Changing a nanobody against a YbgC/FadM family acyl-CoA thioesterase

The target is a YbgC/FadM family acyl-CoA thioesterase from Alphaproteobacteria, possibly a single domain of it: MEADAEAGQRGREEHAFPVRIYYEDTDAGGIVYHAAYLRFAERARTELLRQLGYSNRCIAFAVVDCTVRYRRPARLDDALEVRTRPVEVGGATLSLAQSIWRAGELLVTLRIRIASLGDNGRPRRLPARLRHDFAQLQGEMGEG

The binder is a nanobody, and this is its starting sequence: EVQLVESGGGLVQAGGSLRLSCVASGITLGNFNWAWYRQPPGNERDWVATILGSIKRFADSVKGRFTVSRDNAKNTLYLQMNSLEPEDTATYYCWDGSNKIWGQGTLVTVSS

Modelled complex:
Amino acid sequence: MEADAEAGQRGREEHAFPVRIYYEDTDAGGIVYHAAYLRFAERARTELLRQLGYSNRCIAFAVVDCTVRYRRPARLDDALEVRTRPVEVGGATLSLAQSIWRAGELLVTLRIRIASLGDNGRPRRLPARLRHDFAQLQGEMGEG
Amino acid sequence: EVQLVESGGGLVQAGGSLRLSCVASGITLGNFNWAWYRQPPGNERDWVATILGSIKRFADSVKGRFTVSRDNAKNTLYLQMNSLEPEDTATYYCWDGSNKIWGQGTLVTVSS
């Protein structure tokens, strides 16, 4: 019986996207506007999809619903990390858990459901490859 | 200090092959957010390939000719480039998106 030194951390690996806070993200007091976190989360999702080979040219997404919990504010000049993992892969929708961190400190959590859109702007089934990819990531990232 | 060091570039004839390596130091190579990019002379840096968990994806221009792999014991990411064409000439970079770290690059020149 041998302990795996990395077994306890395997389920914590998620896609990571760095964000630096600039003045445009903040109010007059240097606190990040609540809506800015939604933009950071969107950038992270866009980059994840691009790195999987899915461009906006081929697939369009719309947010169906989003729950955001603001725990602590980010401030001007903060370096943040947006982490993303899939939590449910449906036929036409993908549900993601996202979290925004300043180093080891959790600032914001998001639960987001997005839908694949067809050419007419109506929901379409996710491409089979995309559904497979996200189901595979969900299993490899673990604890959703 | 976190560093990414690419190697394996050089001059090769069209149709040939090269294997690039990217050795990470100062971090353990994770499963996510790793990619290869390239910058042709006088042009922007273009995405080439991604390893994300067990998923591997490639730009259309290299699909079927390039493969990626990793060796976690050696903390190393690889790009195997086959059937090279002159338009593959570029400086190749590995990218760690989590730390916003580029390697210094390795030049690949494909002659016709």

The site takes in the target's loop residues E13 and E14, the strand from H15 to P18, helical residues L48, Q51 and L52 with nearby Y54, and a helical stretch from R129 to M141. Numbering runs sequentially along each chain, without an antibody scheme. Every structure and every shift in binding here is computed, not measured. Each mutant is compared with the parent sequence, meaning the best design so far. We begin with a nanobody that the model cannot place reliably on the target.

1. The N31R+S98A+N99R mutant seems, by prediction, to help binding greatly, and it becomes the parent sequence. A defined complex appears. In CDR1, R31 lies against target E13, hydrogen-bonds to it through the backbone and forms a salt bridge with target E140. In CDR3, A98 grazes target A16, P18 and E81, while R99 finds no steady partner. An arginine between acidic residues is a plausible anchor, but the three changes share the credit.

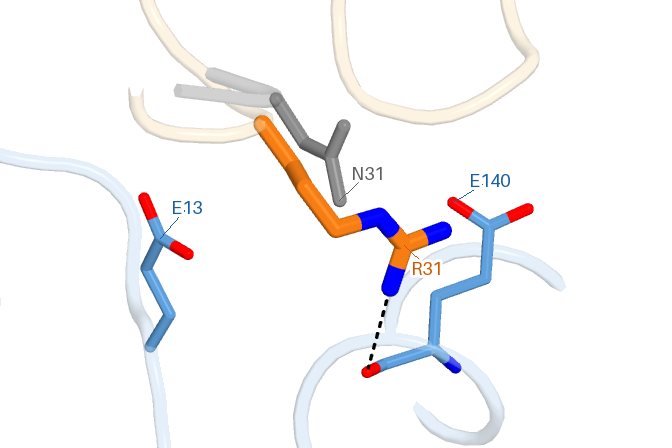
N31R beside target E13 and E140, with the old side chain gray, the new one orange and target residues blue. Throughout, dashed lines are the polar contacts of just the one model drawn; the text counts only contacts that most of the models share.

2. Applied to this binder, S54K+A98V is predicted to be detrimental to binding. In CDR2, S54 hydrogen-bonds to target Q136 and E140; lysine rests against E140 but keeps only the backbone bond. V98 presses more fully on target A16, F17 and P18, and the pose shifts. Binder R70 and R99 gain salt bridges with target E13 and E81, yet R31 loses its bond to E13 and its bridge to E140. The new contacts apparently do not repay the old.

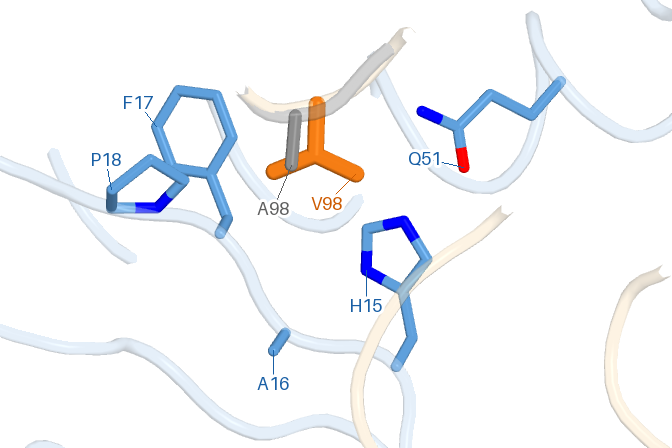
A98V near target A16, F17 and P18, with the old binder laid onto the new pose.

3. One would expect the N33D mutant to bind far more weakly than the parent sequence. N33, in CDR1, hydrogen-bonds to target H15 and the backbone of A16, and with aspartate the model finds no reliable complex. Aspartate has nearly the same shape, but it cannot donate a hydrogen bond from its side chain and brings negative charge to an acidic neighborhood. Either could explain the loss.

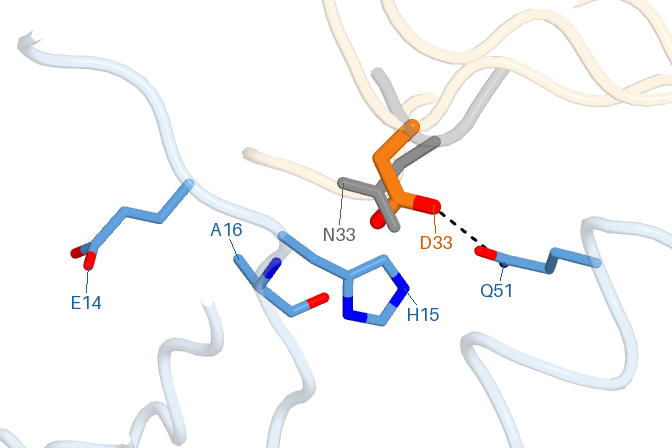
N33D beside target E14, H15, A16 and Q51.

4. With L52F+S54D+G97T, predicted affinity stays about level, so the parent sequence stands. Binder L52 sits against target Q51 and L52, and phenylalanine reaches further, to H15, L48 and L137. T97 adds a hydrogen bond to target Q51. However, D54 gives up the serine's side-chain bonds and puts a negative charge beside target E140, and binder K100 leaves target P18. Gains and losses may cancel.

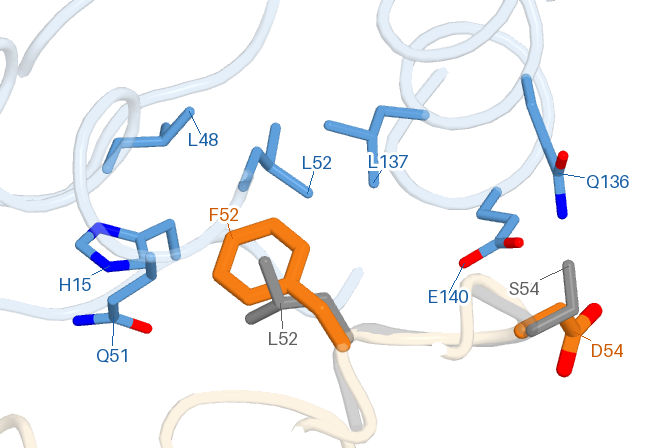
L52F+S54D among target H15, L48, Q51, L52, Q136, L137 and E140.

5. The binder is altered by G30R, and its modelled grip loosens. Like the glycine, the arginine only brushes target E13, while neighboring binder R31 loses its salt bridge with target E140. A positive charge near an acidic loop looks attractive, but this one finds no partner and seems to disturb an existing pair.

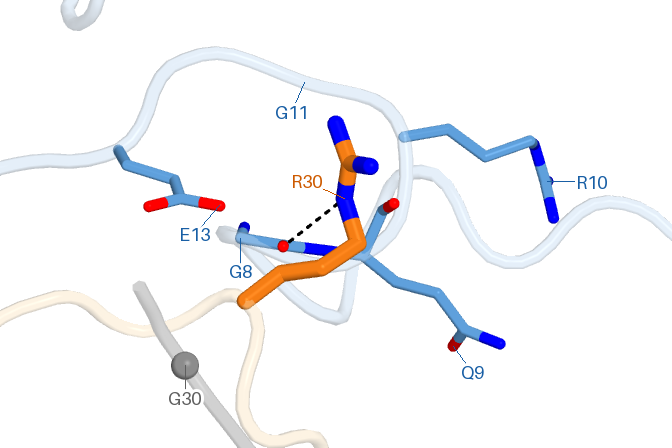
G30R near the target stretch from G8 to G11 and E13.

6. For L52E, the prediction is much weaker binding. The binder's leucine had been nestled against target Q51 and L52; with glutamate, no dependable pose remains. This patch of the target is largely hydrophobic, and burying a carboxylate there probably costs water interactions that nothing replaces.

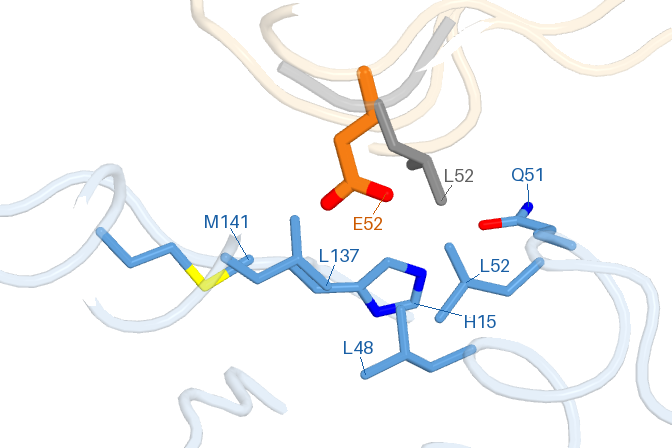
L52E near target L48, Q51, L52 and L137, with the mutant laid onto the earlier design's pose.

7. The G26D+S54H+R57V mutant seems to hurt predicted binding badly, leaving no settled complex. G26 has no steady contact to lose, but S54 supplies hydrogen bonds to target Q136 and E140. R57, also in CDR2, lies along target L52 and forms a salt bridge with D133, despite the like charge of target R129 nearby. Valine cannot make that bridge, a likely cost, though we cannot separate the changes.

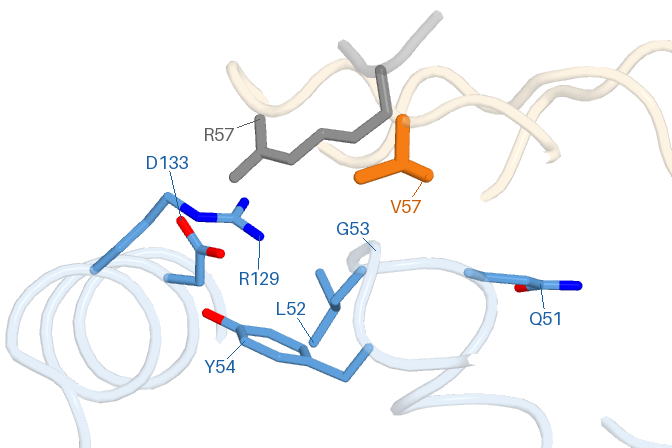
R57V near target L52, Y54, R129 and D133.

8. Applied to the parent sequence, R31T+L52F+G53A is predicted to be highly detrimental, and the model can no longer place the binder. Threonine lacks the charge and reach that let R31 pair with target E140. Alanine adds bulk where binder G53 just skims that same glutamate. Since F52 is tolerated in mutant 4, suspicion falls mainly on the other two changes.

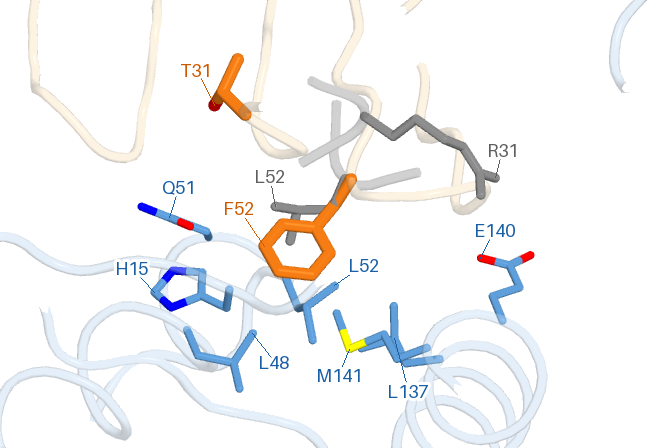
L52F+R31T near target L48, Q51, L52, L137 and E140.

9. One would expect L52Y+K100H to bind far less tightly, and no reliable pose emerges. Tyrosine brings a large ring and a hydroxyl to the greasy patch around target L52. In CDR3, histidine replaces the long, flexible lysine that rests on target P18. Either substitution could be responsible.

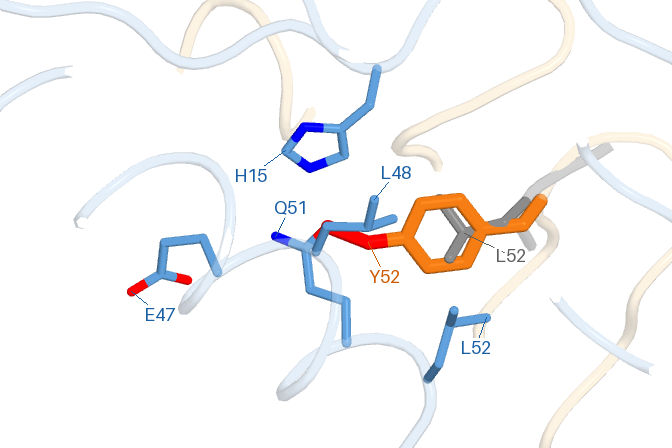
L52Y near target H15, E47, L48, Q51 and L52.

10. With W34T+F58Y, predicted affinity improves, and both changes enter the parent sequence. Neither position, 34 in CDR1 or 58 in CDR2, touches the target steadily before or after. The contacts do not explain this gain; an effect on how the binder's loops are supported is only a guess.

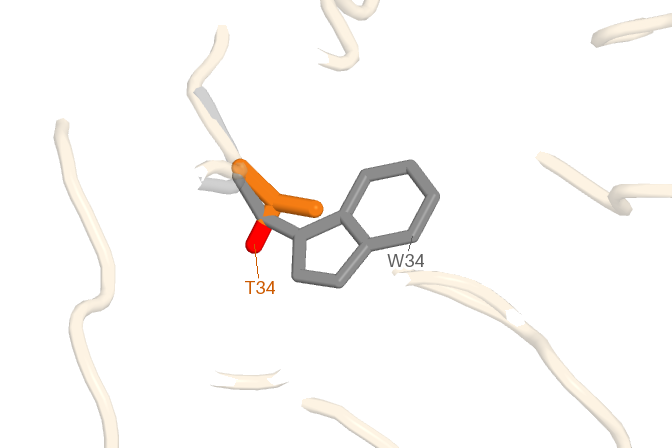
W34T, with no target residue close enough to be drawn.

11. The binder is altered by G30N, which tightens its computed grip and is carried forward. Where glycine only grazes target E13, asparagine hydrogen-bonds to it and to the backbone of E14. Further along CDR1, F32 and N33 settle against target H15, and N33 gains a hydrogen bond to target Q51. The short amide seems to fit this edge in a way the long arginine of mutant 5 does not.

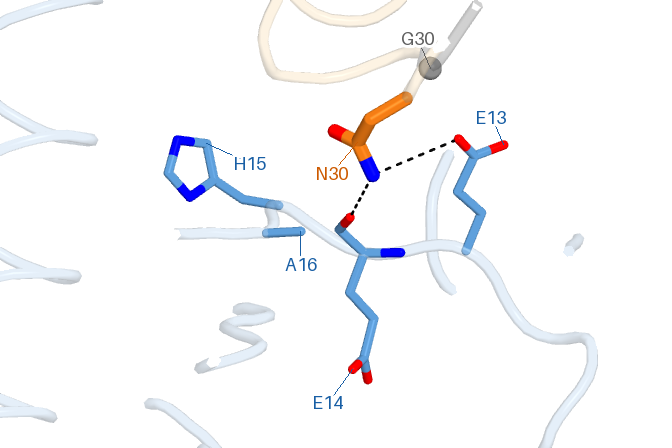
G30N beside target E13, E14, H15 and A16.

12. For N30R+G53A, the prediction is a large drop in binding. R30 reaches target E81 for a salt bridge but surrenders the asparagine's bonds to E13 and E14. A53 now presses on target E140, which glycine merely skims. Both substitutions have appeared in earlier mutants that ranked lower, and either may contribute here.

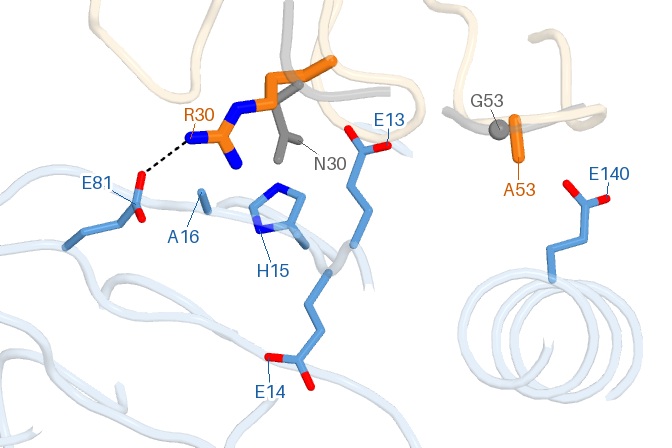
N30R+G53A near target E13, E14, E81 and E140.

13. The G53K change seems to hurt modelled binding severely. Lysine lies against target E140 and hydrogen-bonds to its backbone, without forming a salt bridge. Meanwhile binder F32 loses contact with E140, and binder N30 and R57 lose their bonds to the backbone of target E14 and L52. With this change isolated, we can infer that position 53 needs either glycine's small size or its backbone freedom.

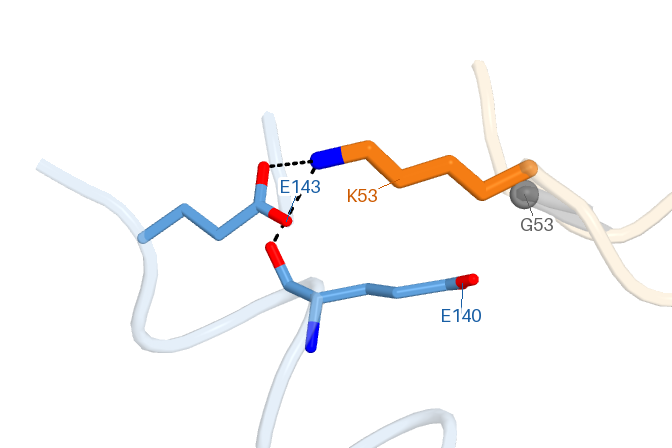
G53K beside target E140 and E143.

14. Applied to this binder, L52V is predicted to be beneficial, and it joins the parent sequence. Valine keeps the contacts with target Q51 and L52 and adds L137. Its neighbors close in too: binder F32 gains a backbone hydrogen bond to target Q51, T50 meets Q51, and R57 rests on target L52. A shorter hydrophobic side chain may let the surrounding loops seat more closely.

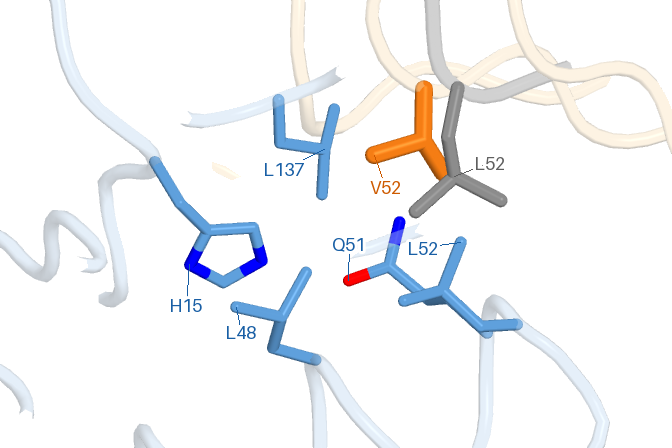
L52V among target H15, L48, Q51, L52 and L137.

15. One would expect T50K+V52L+G53D to bind much more weakly, with no convincing complex left. Lysine replaces the compact threonine against target Q51, leucine undoes the last gain, and aspartate puts bulk and negative charge beside target E140. Earlier parents dock with leucine, so the changes at 50 and 53 are the likelier causes.

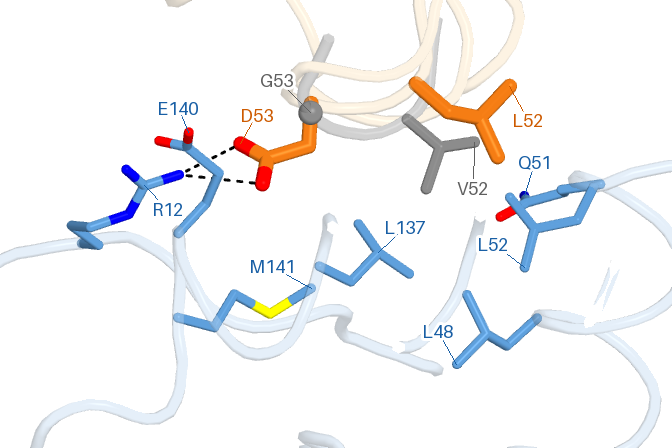
V52L+G53D near target L48, Q51, L52, L137 and E140.

16. With R31K, predicted affinity is roughly retained, and the parent sequence keeps its arginine. By now R31 makes its salt bridge with target E13 instead of E140. Lysine preserves that bridge and the close contact, though not the backbone hydrogen bond. A long, positive side chain appears to be what matters.

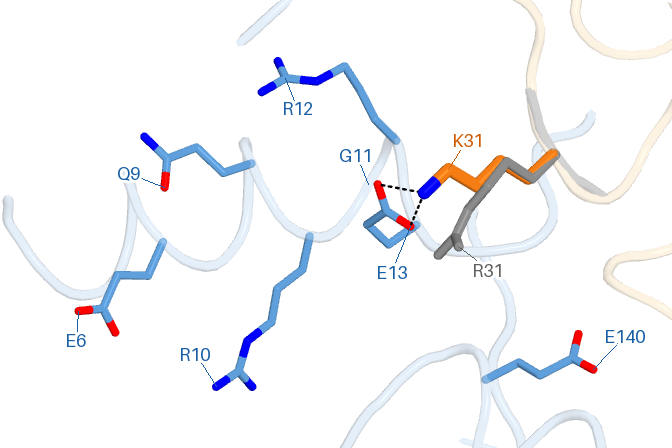
R31K near target R12, E13 and E140.

17. The binder is altered by A98G, and its predicted hold slackens. Alanine's methyl group sits against target A16, whereas glycine only brushes A16, P18 and E81. Binder R31 also loses its close fit against target E13, although T28 picks up target R12. The methyl probably fills a small space and may steady CDR3.

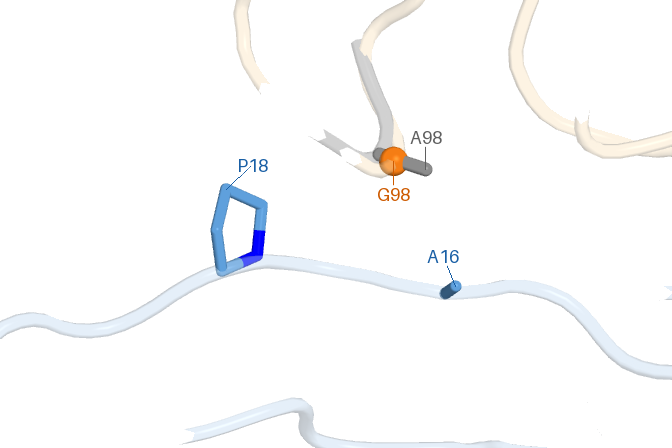
A98G beside target A16 and P18.

18. For V52Y+R57A+G97L, the prediction is far weaker binding. Y52 reaches target H15 and L48 but leaves L137. A57 still touches target L52, yet loses the bond to its backbone and the salt bridge with D133. L97 meets target F17, while binder A98 leaves target A16. Hydrogen bonds to target Q51 pass from binder F32 and N33 to Y37 and T50. Added hydrophobic contact apparently cannot offset these losses, though no single change can be blamed.

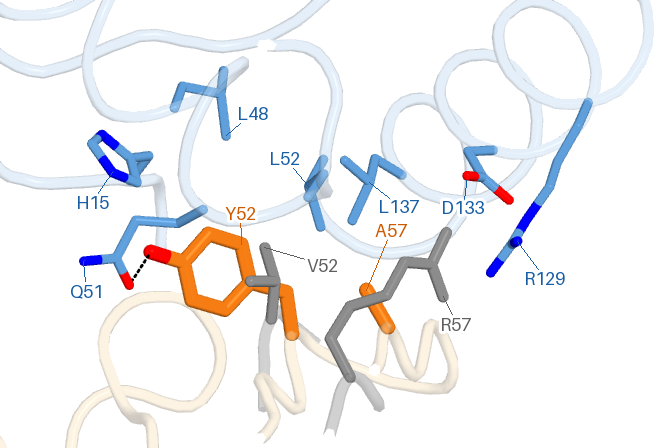
V52Y+R57A near target H15, L48, Q51, L52, R129, D133 and L137.

The best design overall is mutant 14, carrying G30N+N31R+W34T+L52V+F58Y+S98A+N99R. It has a confidently modelled interface and is predicted to bind far better than the start.

Here is its sequence: EVQLVESGGGLVQAGGSLRLSCVASGITLNRFNTAWYRQPPGNERDWVATIVGSIKRYADSVKGRFTVSRDNAKNTLYLQMNSLEPEDTATYYCWDGARKIWGQGTLVTVSS

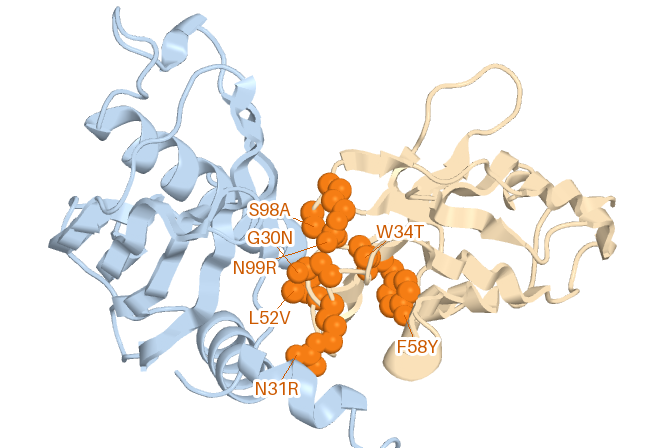
The final complex, with the target pale blue, the binder pale orange and side chains that differ from the start shown as orange spheres.

So what does this target want? In CDR1, the predictions favor asparagine at 30 for target E13 and E14, arginine or lysine at 31 for E13, and asparagine at 33 for H15, A16 and Q51. Binder F32 spans target E13 to H15 as well as L137, E140 and M141, and binder I55 covers target L52, D133, Q136 and L137. Both look central, though neither is varied here.

In CDR2, the predictions favor a compact hydrophobe at 52, valine above all, and glycine at 53. They also support keeping T50 against target Q51, S54 for target E140 and R57 for target D133, with less certainty because those are only changed in combination. In CDR3, alanine at 98 suits target A16, and K100 rests on target P18. T34 and Y58 are favored as a pair, without direct contacts.

The predictions argue against negative charge at 33 or 52, arginine at 30, a side chain at 53 and glycine at 98. Although much of this site is acidic, added positive charge is no general remedy, and a new contact seems most useful when the neighboring ones survive.